Designing a nanobody against a Salinibacterium RbsD/FucU domain-containing protein

The target is an RbsD/FucU domain-containing protein from Salinibacterium, possibly just one domain of it.

Target sequence: MISAPIIHPPILSALAAAGHKSTIMIADAHFAAATTAGRRATVAYLNFTEGTPLTSDVLATLMQMVPFERYTSMVTPDGFHSPVSAEVEALLGSDVPHDLLEREEFYDLIRGDDLILCIVTGDTRRFANVLVTVGVNTRSTVS

The site consists of two helical stretches and nearby loops, offering hydrophobic side chains, acidic groups and accessible backbone. The binder is a nanobody.

Starting design: QVQLQESGGGLVQPGGSLRLSCAASGTDLSLNVVGWYRQAPGKERELVASINNFDRTYYAESVEGRFTISRDNVKNTLYLQMNSLKPEDTAMYYCRDWTSSSWGQGTQVTVSS

Computed backbone of the complex, before any changes:
């Protein structure tokens, strides 16, 4: 067993191949990853039981290995405020750009060729999806 | 085996300042997403501030401009500098490490005239 924050073989392989501007979808348990994710994407299912892992748990673990420069979420219905959006901001920081896209535009990114990894979580909350964009590793904080 | 130990709470008058500390063992805070929550009696625990492994920060609107989160990587210690304290800041303050899903035991802050 390797000694690393992530030991999942398909996820490790996809992360090793990730480059600047590659995208990673962290999907809630409702998301139809098998029929939506682009042809280049690795689809990894972590949804063994309801509620575990949460989208925020997966994001926090990925951040130990990969820098993210922006994140994208889908516009939610009128009056709905997703608690996942607040969790993601708290993890990534308030100064990281956040793009809100309509459903069609969001799904175009998931179907697109820049998506290298789609991780399906056990998060059963509505709209608990986030697309994160791989940034450039800098020398300021991690190395 | 991750342990988080808060200190620095106390009684302070409105407008005063406190600095909370969270000493960590069994983890390296410089590699983690870490932060402060608070819980007032009868209320839900709420996120106050966080700092990630890239030194990016988040502040709840209620504390922005008054509180400052920071980390000392040599001491492996997280801080919360709380200025211009108000009675509504009265709560038990908890250190959290999201990366290990760990909590401290808390330190009480009371702001009272």
């Amino acid at each position: 067993m390797i000694s690393a924050p992530i030991i999942h073989p398909p996820i490790l392989s996809a992360l090793a191949a990730a480059g600047h501007k590659s995208t990673i979808m962290i999907a809630d348990a409702h998301f139809a990853a098998a029929t939506t994710a682009g042809r280049r994407a690795t689809v990894a299912y972590l949804n063994f039981t309801e509620g575990t892992p949460l989208t925020s748990d997966v994001l926090a673990t990925l951040m130990q290995m990969v820098p993210f420069e922006r994140y994208t979420s889908m516009v939610t219905p009128d009056g709905f405020h997703s608690p996942v959006s607040a969790e993601v901001e708290a993890l990534l920081g308030s100064d990281v750009p956040h793009d809100l896209l309509e459903r069609e535009e969001f799904y175009d990114l998931i179907r697109g060729d820049d998506l290298i990894l789609c991780i399906v979580t056990g998060d059963t909350r509505r709209f608990a999806n986030v697309l994160v964009t791989v940034g450039v590793n800098t020398r300021s904080t991690v190395s | 085996q991750v342990q988080l130990q808060e200190s620095g709470g106390g009684l302070v008058q409105p407008g005063g300042s406190l600095r909370l500390s969270c000493a960590a063992s069994g983890t390296d805070l410089s590699l983690n997403v870490v932060g402060w929550y608070r819980q007032a009696p009868g209320k839900e625990r709420e996120l106050v501030a966080s700092i990630n492994n890239f030194d990016r920060t988040y502040y709840a609107e209620s504390v922005e401009g008054r509180f400052t989160i920071s980390r000392d990587n040599v001491k492996n210690t997280l801080y919360l500098q709380m200025n211009s304290l108000k009675p509504e800041d009265t709560a038990m303050y908890y250190c959290r490490d999201w990366t290990s899903s760990s909590w401290g035991q808390g330190t009480q802050v009371t702001v009272s005239s």

Numbering runs sequentially along each chain and follows no antibody scheme. One target helix supplies S56, D57, A60, T61, M63 and Q64, with V66 and P67 just beyond it. The other supplies E87 and E89 to L92, then leads into the G93 to V96 loop. Target R139 borders the site.

The nanobody meets this surface mainly through CDR2, its second binding loop, helped by V33 in CDR1, W98 and T99 in CDR3, and framework L47. All structures and binding effects here come from computer modelling, not measurement.

1. Problem: Binder R56, in CDR2, forms a salt bridge with target D95 and rests against V96. If R56M were adopted, would it be worth keeping for predicted binding? Solution: No, predicted binding declines sharply. The variant has no reliable modelled pose. Methionine keeps a long side chain but lacks the positive charge, so losing the salt bridge is a likely cause.

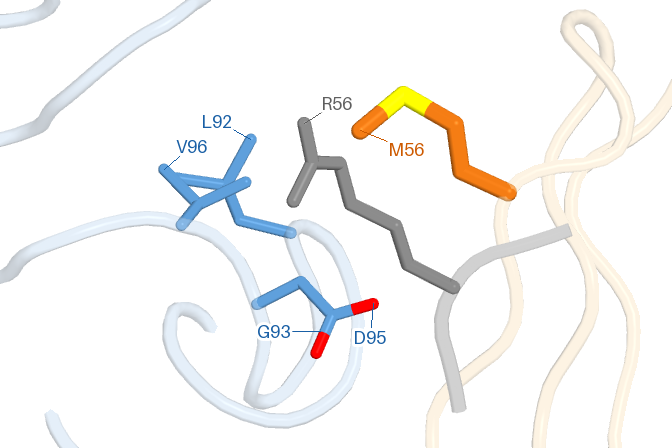
R56M near target L92, G93, D95 and V96, with the old side chain gray, the new one orange and target residues blue. The close-ups each come from a single predicted structure, whose polar contacts are dashed; some don't hold up in repeat predictions, and the text doesn't count them.

2. Problem: Binder F54, in CDR2, lies against target P67. How does F54Y stack up against the best design so far on predicted binding? Solution: Ahead of it, and the mutation is carried forward. Tyrosine keeps the proline contact and adds a hydrogen bond to the backbone of target M63. It probably helps by gaining a polar anchor without giving up the ring.

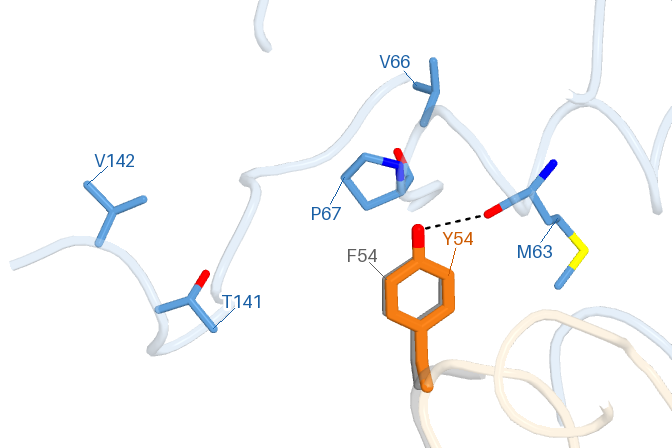
F54Y with target M63, V66, P67, T141 and V142.

3. Problem: Binder Y54 now touches target P67 and hydrogen-bonds to the M63 backbone. Is Y54G predicted to improve binding, or is it a liability? Solution: It is a serious predicted liability. Glycine makes no lasting contact, and the nanobody shifts. Binder Y37 reaches target E87 and binder W98 bonds to target S56, but binder V33, L47 and S50 lose contacts. The missing ring seems to help seat the whole interface.

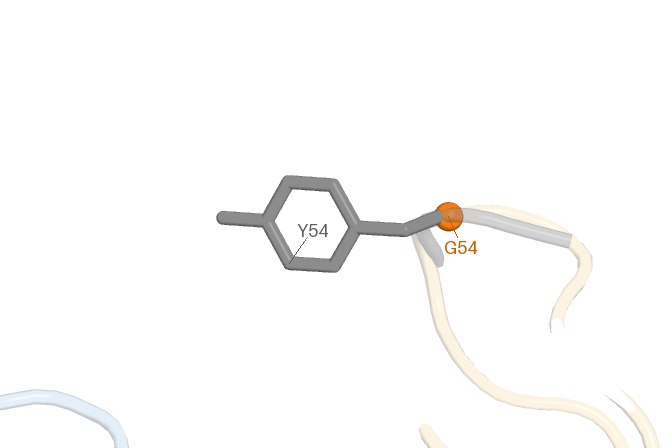
Y54G, with the old binder laid onto the new pose and no target residue near enough to draw.

4. Problem: Binder Y58, in CDR2, covers target E89 and A90. Would Y58R be worth keeping for predicted binding? Solution: No, predicted binding falls steeply, and no dependable pose emerges. Although arginine could in principle pair with the glutamate, this end of the helix appears to prefer a flat ring.

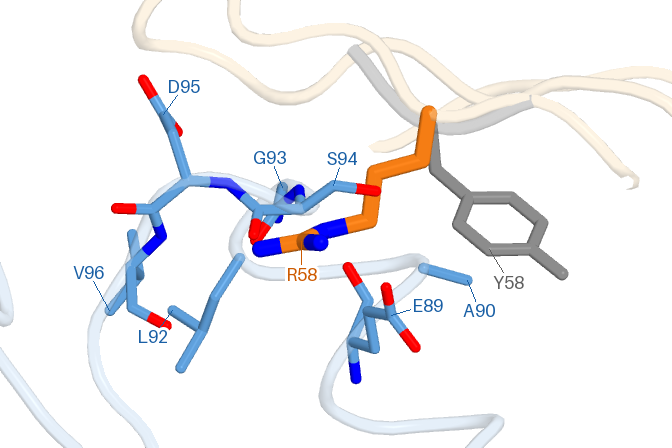
Y58R laid onto the earlier design's pose, near target E89, A90 and L92 to V96.

5. Problem: Binder N53, in CDR2, hydrogen-bonds to the backbone of target M63. How does N53F compare with the best design so far on predicted binding? Solution: Far behind it. The nanobody cannot be placed with confidence. Phenylalanine's side chain cannot make that bond, and its rigid bulk may be hard to accommodate here.

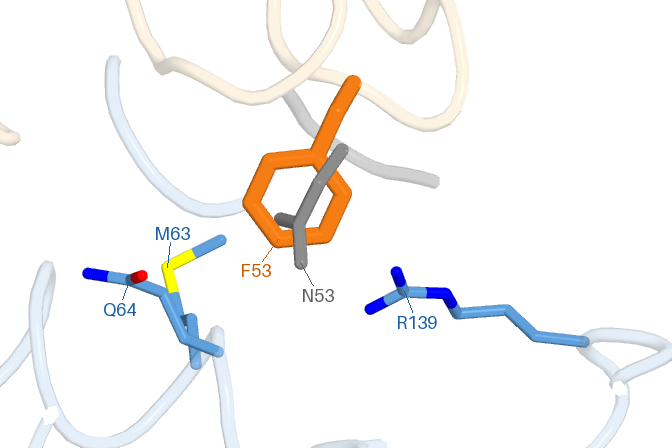
N53F beside target M63, Q64 and R139.

6. Problem: Binder S50, in CDR2, hydrogen-bonds to the backbone of target A90, while binder W98 leans on target L91. Are S50L and W98Y together predicted to improve binding, or are they a liability? Solution: They are a predicted liability. The nanobody adopts a different pose, with both new side chains against target A86 and the leucine also against E87. The lost hydroxyl at position 50 or the smaller ring at 98 could be responsible; this round cannot separate them.

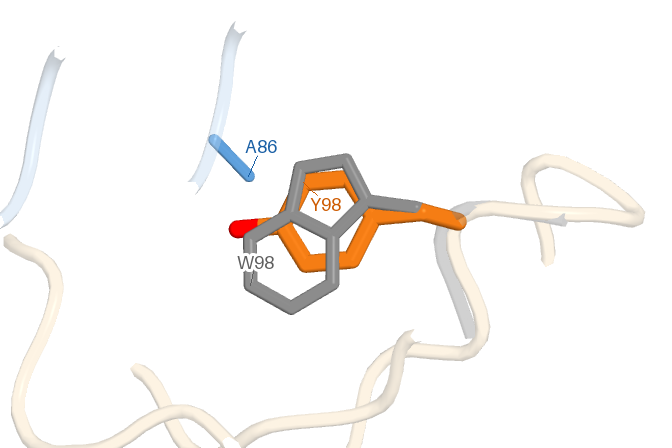
W98Y with target A86, the old binder laid onto the new pose.

7. Problem: Binder S101, in CDR3, only grazes target D57. If S101D were adopted, would it be worth keeping for predicted binding? Solution: Not especially; predicted binding barely changes, and serine stays. Aspartate finds no consistent partner, suggesting that this position is too peripheral for the added charge to matter much.

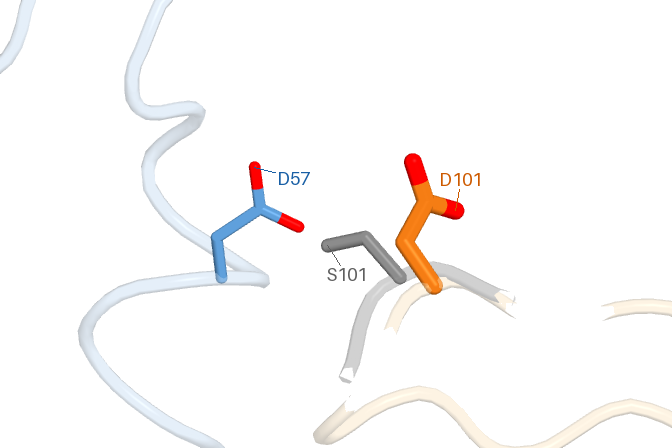
S101D with target D57.

8. Problem: Binder S50 still bonds to the target A90 backbone, and binder W98 contacts target L91. How does S50G with W98R stack up against the best design so far on predicted binding? Solution: Behind it. Arginine keeps the target L91 contact, hydrogen-bonds to S56 and forms a salt bridge with D57, while glycine holds nothing steadily. The new polar contacts apparently fail to repay the loss of the serine bond, the tryptophan ring, or both.

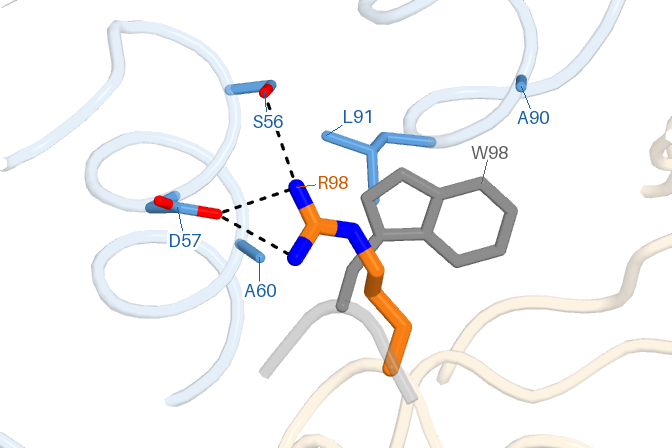
W98R among target S56, D57, A60, A90 and L91.

9. Problem: Binder N52, in CDR2, touches target M63 and hydrogen-bonds to the backbone of L91 and L92. Does N52I improve predicted binding, or is it a liability? Solution: It is a major predicted liability, leaving no trustworthy pose. Isoleucine is similar in size but has no side-chain amide, so it probably leaves those backbone groups without a partner.

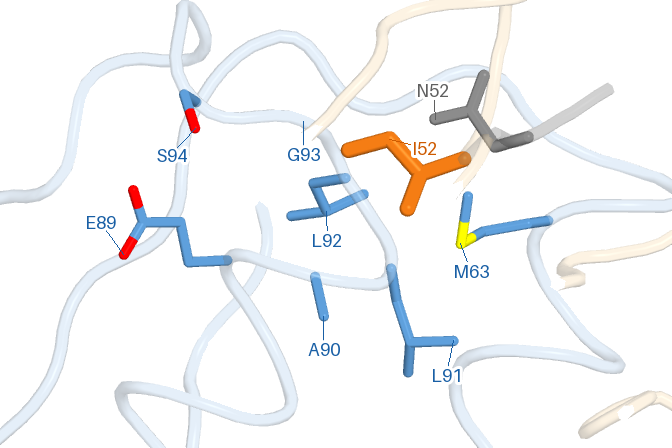
N52I laid onto the earlier design's pose, near target M63 and E89 to S94.

10. Problem: Binder Y54 holds target P67 and the M63 backbone. Would Y54I be worth adopting for predicted binding? Solution: No, predicted binding drops a long way. Isoleucine makes no stable contact, and binder L47 parts from target A90. Hydrophobicity alone seems insufficient: a short, branched side chain lacks the ring's reach and flat face.

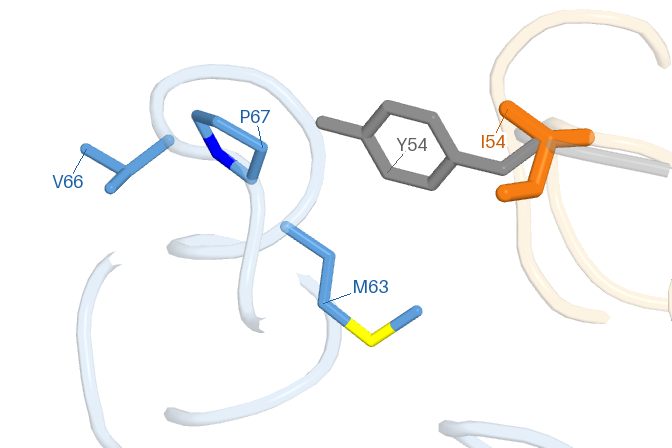
Y54I with target M63, V66 and P67.

11. Problem: Binder V33 sits against target M63 and L91, and binder N53 bonds to the target M63 backbone. Where does V33I with N53M stand against the best design so far on predicted binding? Solution: Ahead of it, and both mutations are kept. Isoleucine retains valine's contacts and adds target A60, while methionine lies against target M63 and R139. Binder positions 53 and 54 lose their backbone bonds, and binder L47 leaves target A90. Added packing plausibly outweighs these losses, with flexible methionine fitting where phenylalanine may not, but neither mutation can be credited alone.

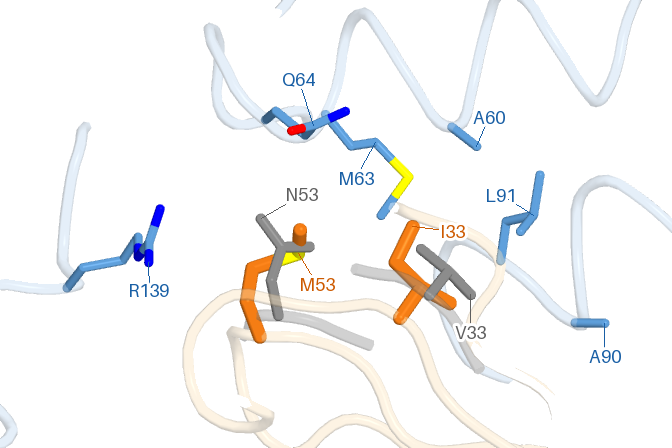
V33I and N53M with target A60, M63, Q64, A90, L91 and R139.

12. Problem: Binder S50 retains its hydrogen bond to the target A90 backbone. Is S50R expected to improve binding, or is it a liability? Solution: It is a severe predicted liability. No convincing pose is found. Arginine is probably too long for a gap that little serine already spans.

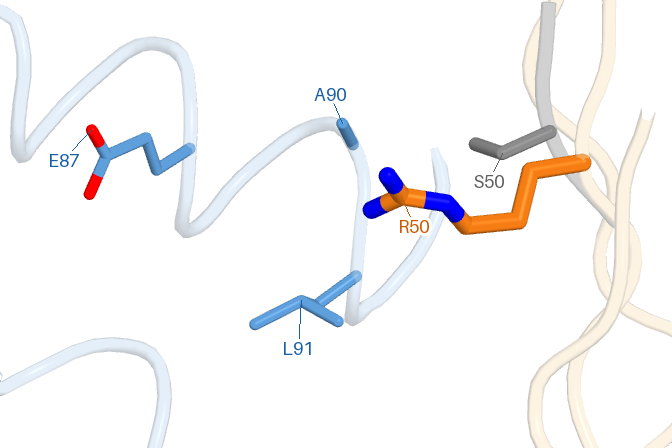
S50R near target E87, A90 and L91.

13. Problem: Binder Y54 now rests against target P67 and R139. If Y54R were adopted, would it be worth keeping for predicted binding? Solution: No, predicted binding declines. Arginine keeps the target P67 contact but not the one with R139. Its length may preserve some packing, while its charge is likely unwelcome beside another arginine.

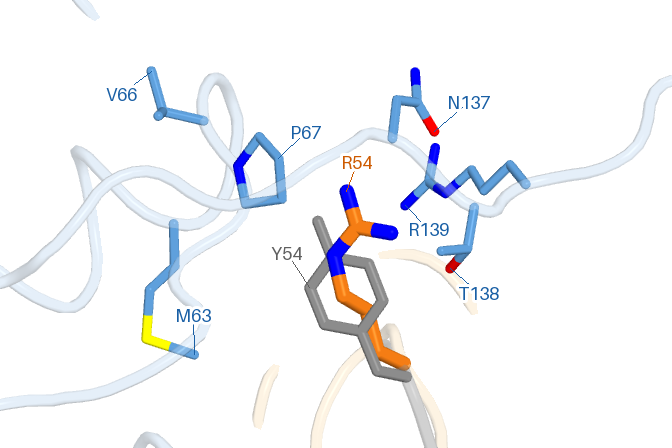
Y54R with target M63, V66, P67 and N137 to R139.

14. Problem: Binder Y58 covers target E89 and A90, and binder T99 touches target Q64. How does Y58K with T99L stack up against the best design so far on predicted binding? Solution: Far behind it, with no reliable pose to inspect. Round 4 makes the loss of tyrosine the likelier culprit, although leucine's own effect remains unknown.

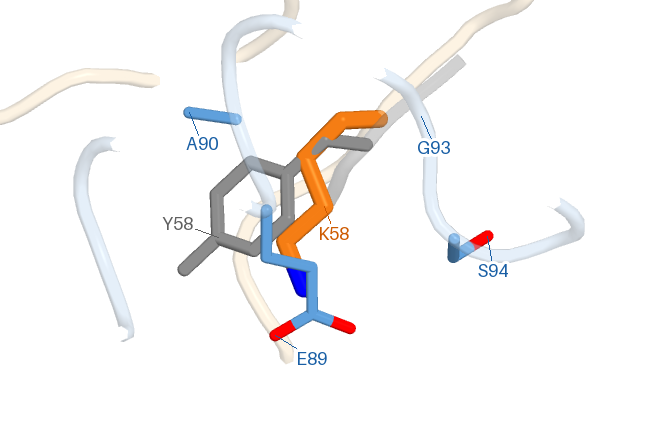
Y58K beside target E89, A90, G93 and S94.

15. Problem: Binder I33 contacts target A60, M63 and L91; binder N52 touches target M63 and bonds to the L91 and L92 backbone. Do I33A and N52R improve predicted binding, or are they a liability? Solution: They are a large predicted liability. Arginine still bonds to both backbone sites, but alanine only brushes target L91. The pose shifts, bringing binder Y37 and L47 onto target E87 while binder S50, M53 and Y54 lose contacts. Reduced packing, arginine's extra length, or both may unseat CDR2.

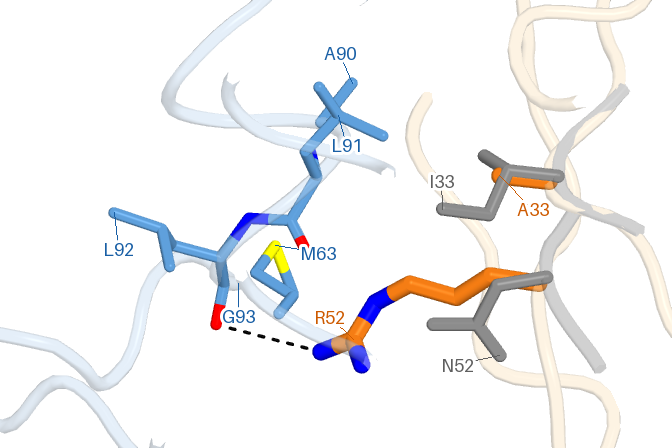
N52R and I33A with target M63 and A90 to G93, the old binder laid onto the new pose.

16. Problem: Binder M53 lies against target M63 and R139, and binder Y58 against target E89 and A90. Would M53E with Y58R be worth keeping for predicted binding? Solution: No, predicted binding declines greatly, and the pose is uncertain. Y58R is already damaging alone in round 4 and could explain this result. Glutamate offers no evident rescue, despite the nearby target arginine.

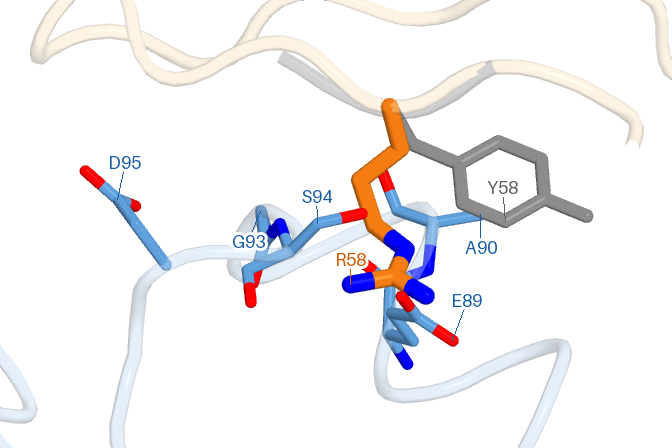
Y58R laid onto the earlier design's pose, near target E89, A90, G93, S94 and D95.

17. Problem: Binder R56 lies along target L92, D95 and V96, forming a salt bridge with D95. How does R56Y compare with the best design so far on predicted binding? Solution: Behind it. Tyrosine touches target G93 instead, and the nanobody slides toward target A86 and E87, costing binder I33, S50 and N52 contacts. As in round 1, the charge pair appears to help hold the pose.

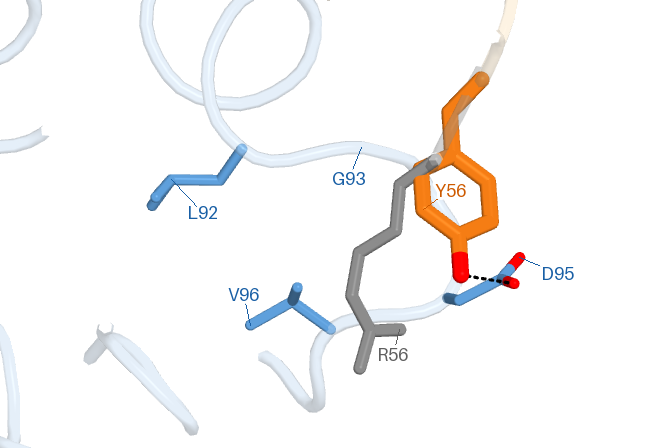
R56Y with target L92, G93, D95 and V96.

18. Problem: Binder T99, in CDR3, touches target Q64. Is T99F predicted to improve binding, or is it a liability? Solution: It improves predicted binding and is kept. Phenylalanine spreads across target A60, T61 and Q64. Binder M53 also reaches target Q64, binder W98 meets target S56, and binder Y54 regains its bond to the target M63 backbone. The ring likely helps by covering helix surface that threonine cannot reach.

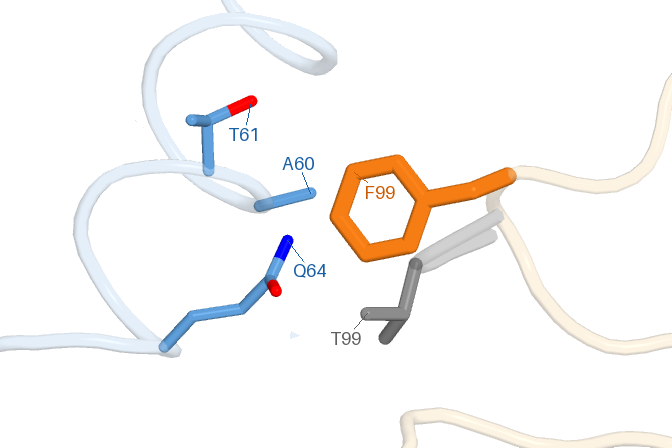
T99F with target A60, T61 and Q64.

The best design overall carries V33I, N53M, F54Y and T99F. Its predicted binding is far better than the starting design's, and its interface is modelled with confidence.

Final design: QVQLQESGGGLVQPGGSLRLSCAASGTDLSLNIVGWYRQAPGKERELVASINMYDRTYYAESVEGRFTISRDNVKNTLYLQMNSLKPEDTAMYYCRDWFSSSWGQGTQVTVSS

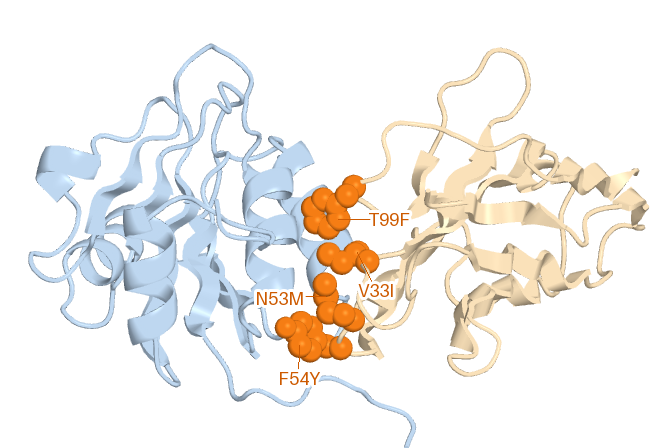
The whole final complex, with the target pale blue, the binder pale orange and side chains that differ from the start as orange spheres.

The predictions favor a binder that grips the target's A90 to V96 stretch with polar groups. That means small S50 and amide-bearing N52 for backbone hydrogen bonds, and positively charged R56 for target D95. Binder T57 adds a backbone-to-backbone bond with target S94, though its side-chain preference is untested.

Around these anchors, the predictions favor aromatic and hydrophobic packing: binder Y54 on target P67, binder Y58 on target E89 and A90, and binder F99 along target A60, T61 and Q64. Binder I33 and flexible M53 are favored as a pair around target M63. Binder W98 spans both target helices, although no single mutation isolates its contribution.

They disfavor removing the charge at binder position 56, replacing the rings at 54 or 58, and putting bulk at 50, isoleucine at 52 or phenylalanine at 53. A nearby acidic target residue is not reason enough to add a positive charge, and new contacts often fail to improve predicted binding when they come at the cost of these anchors.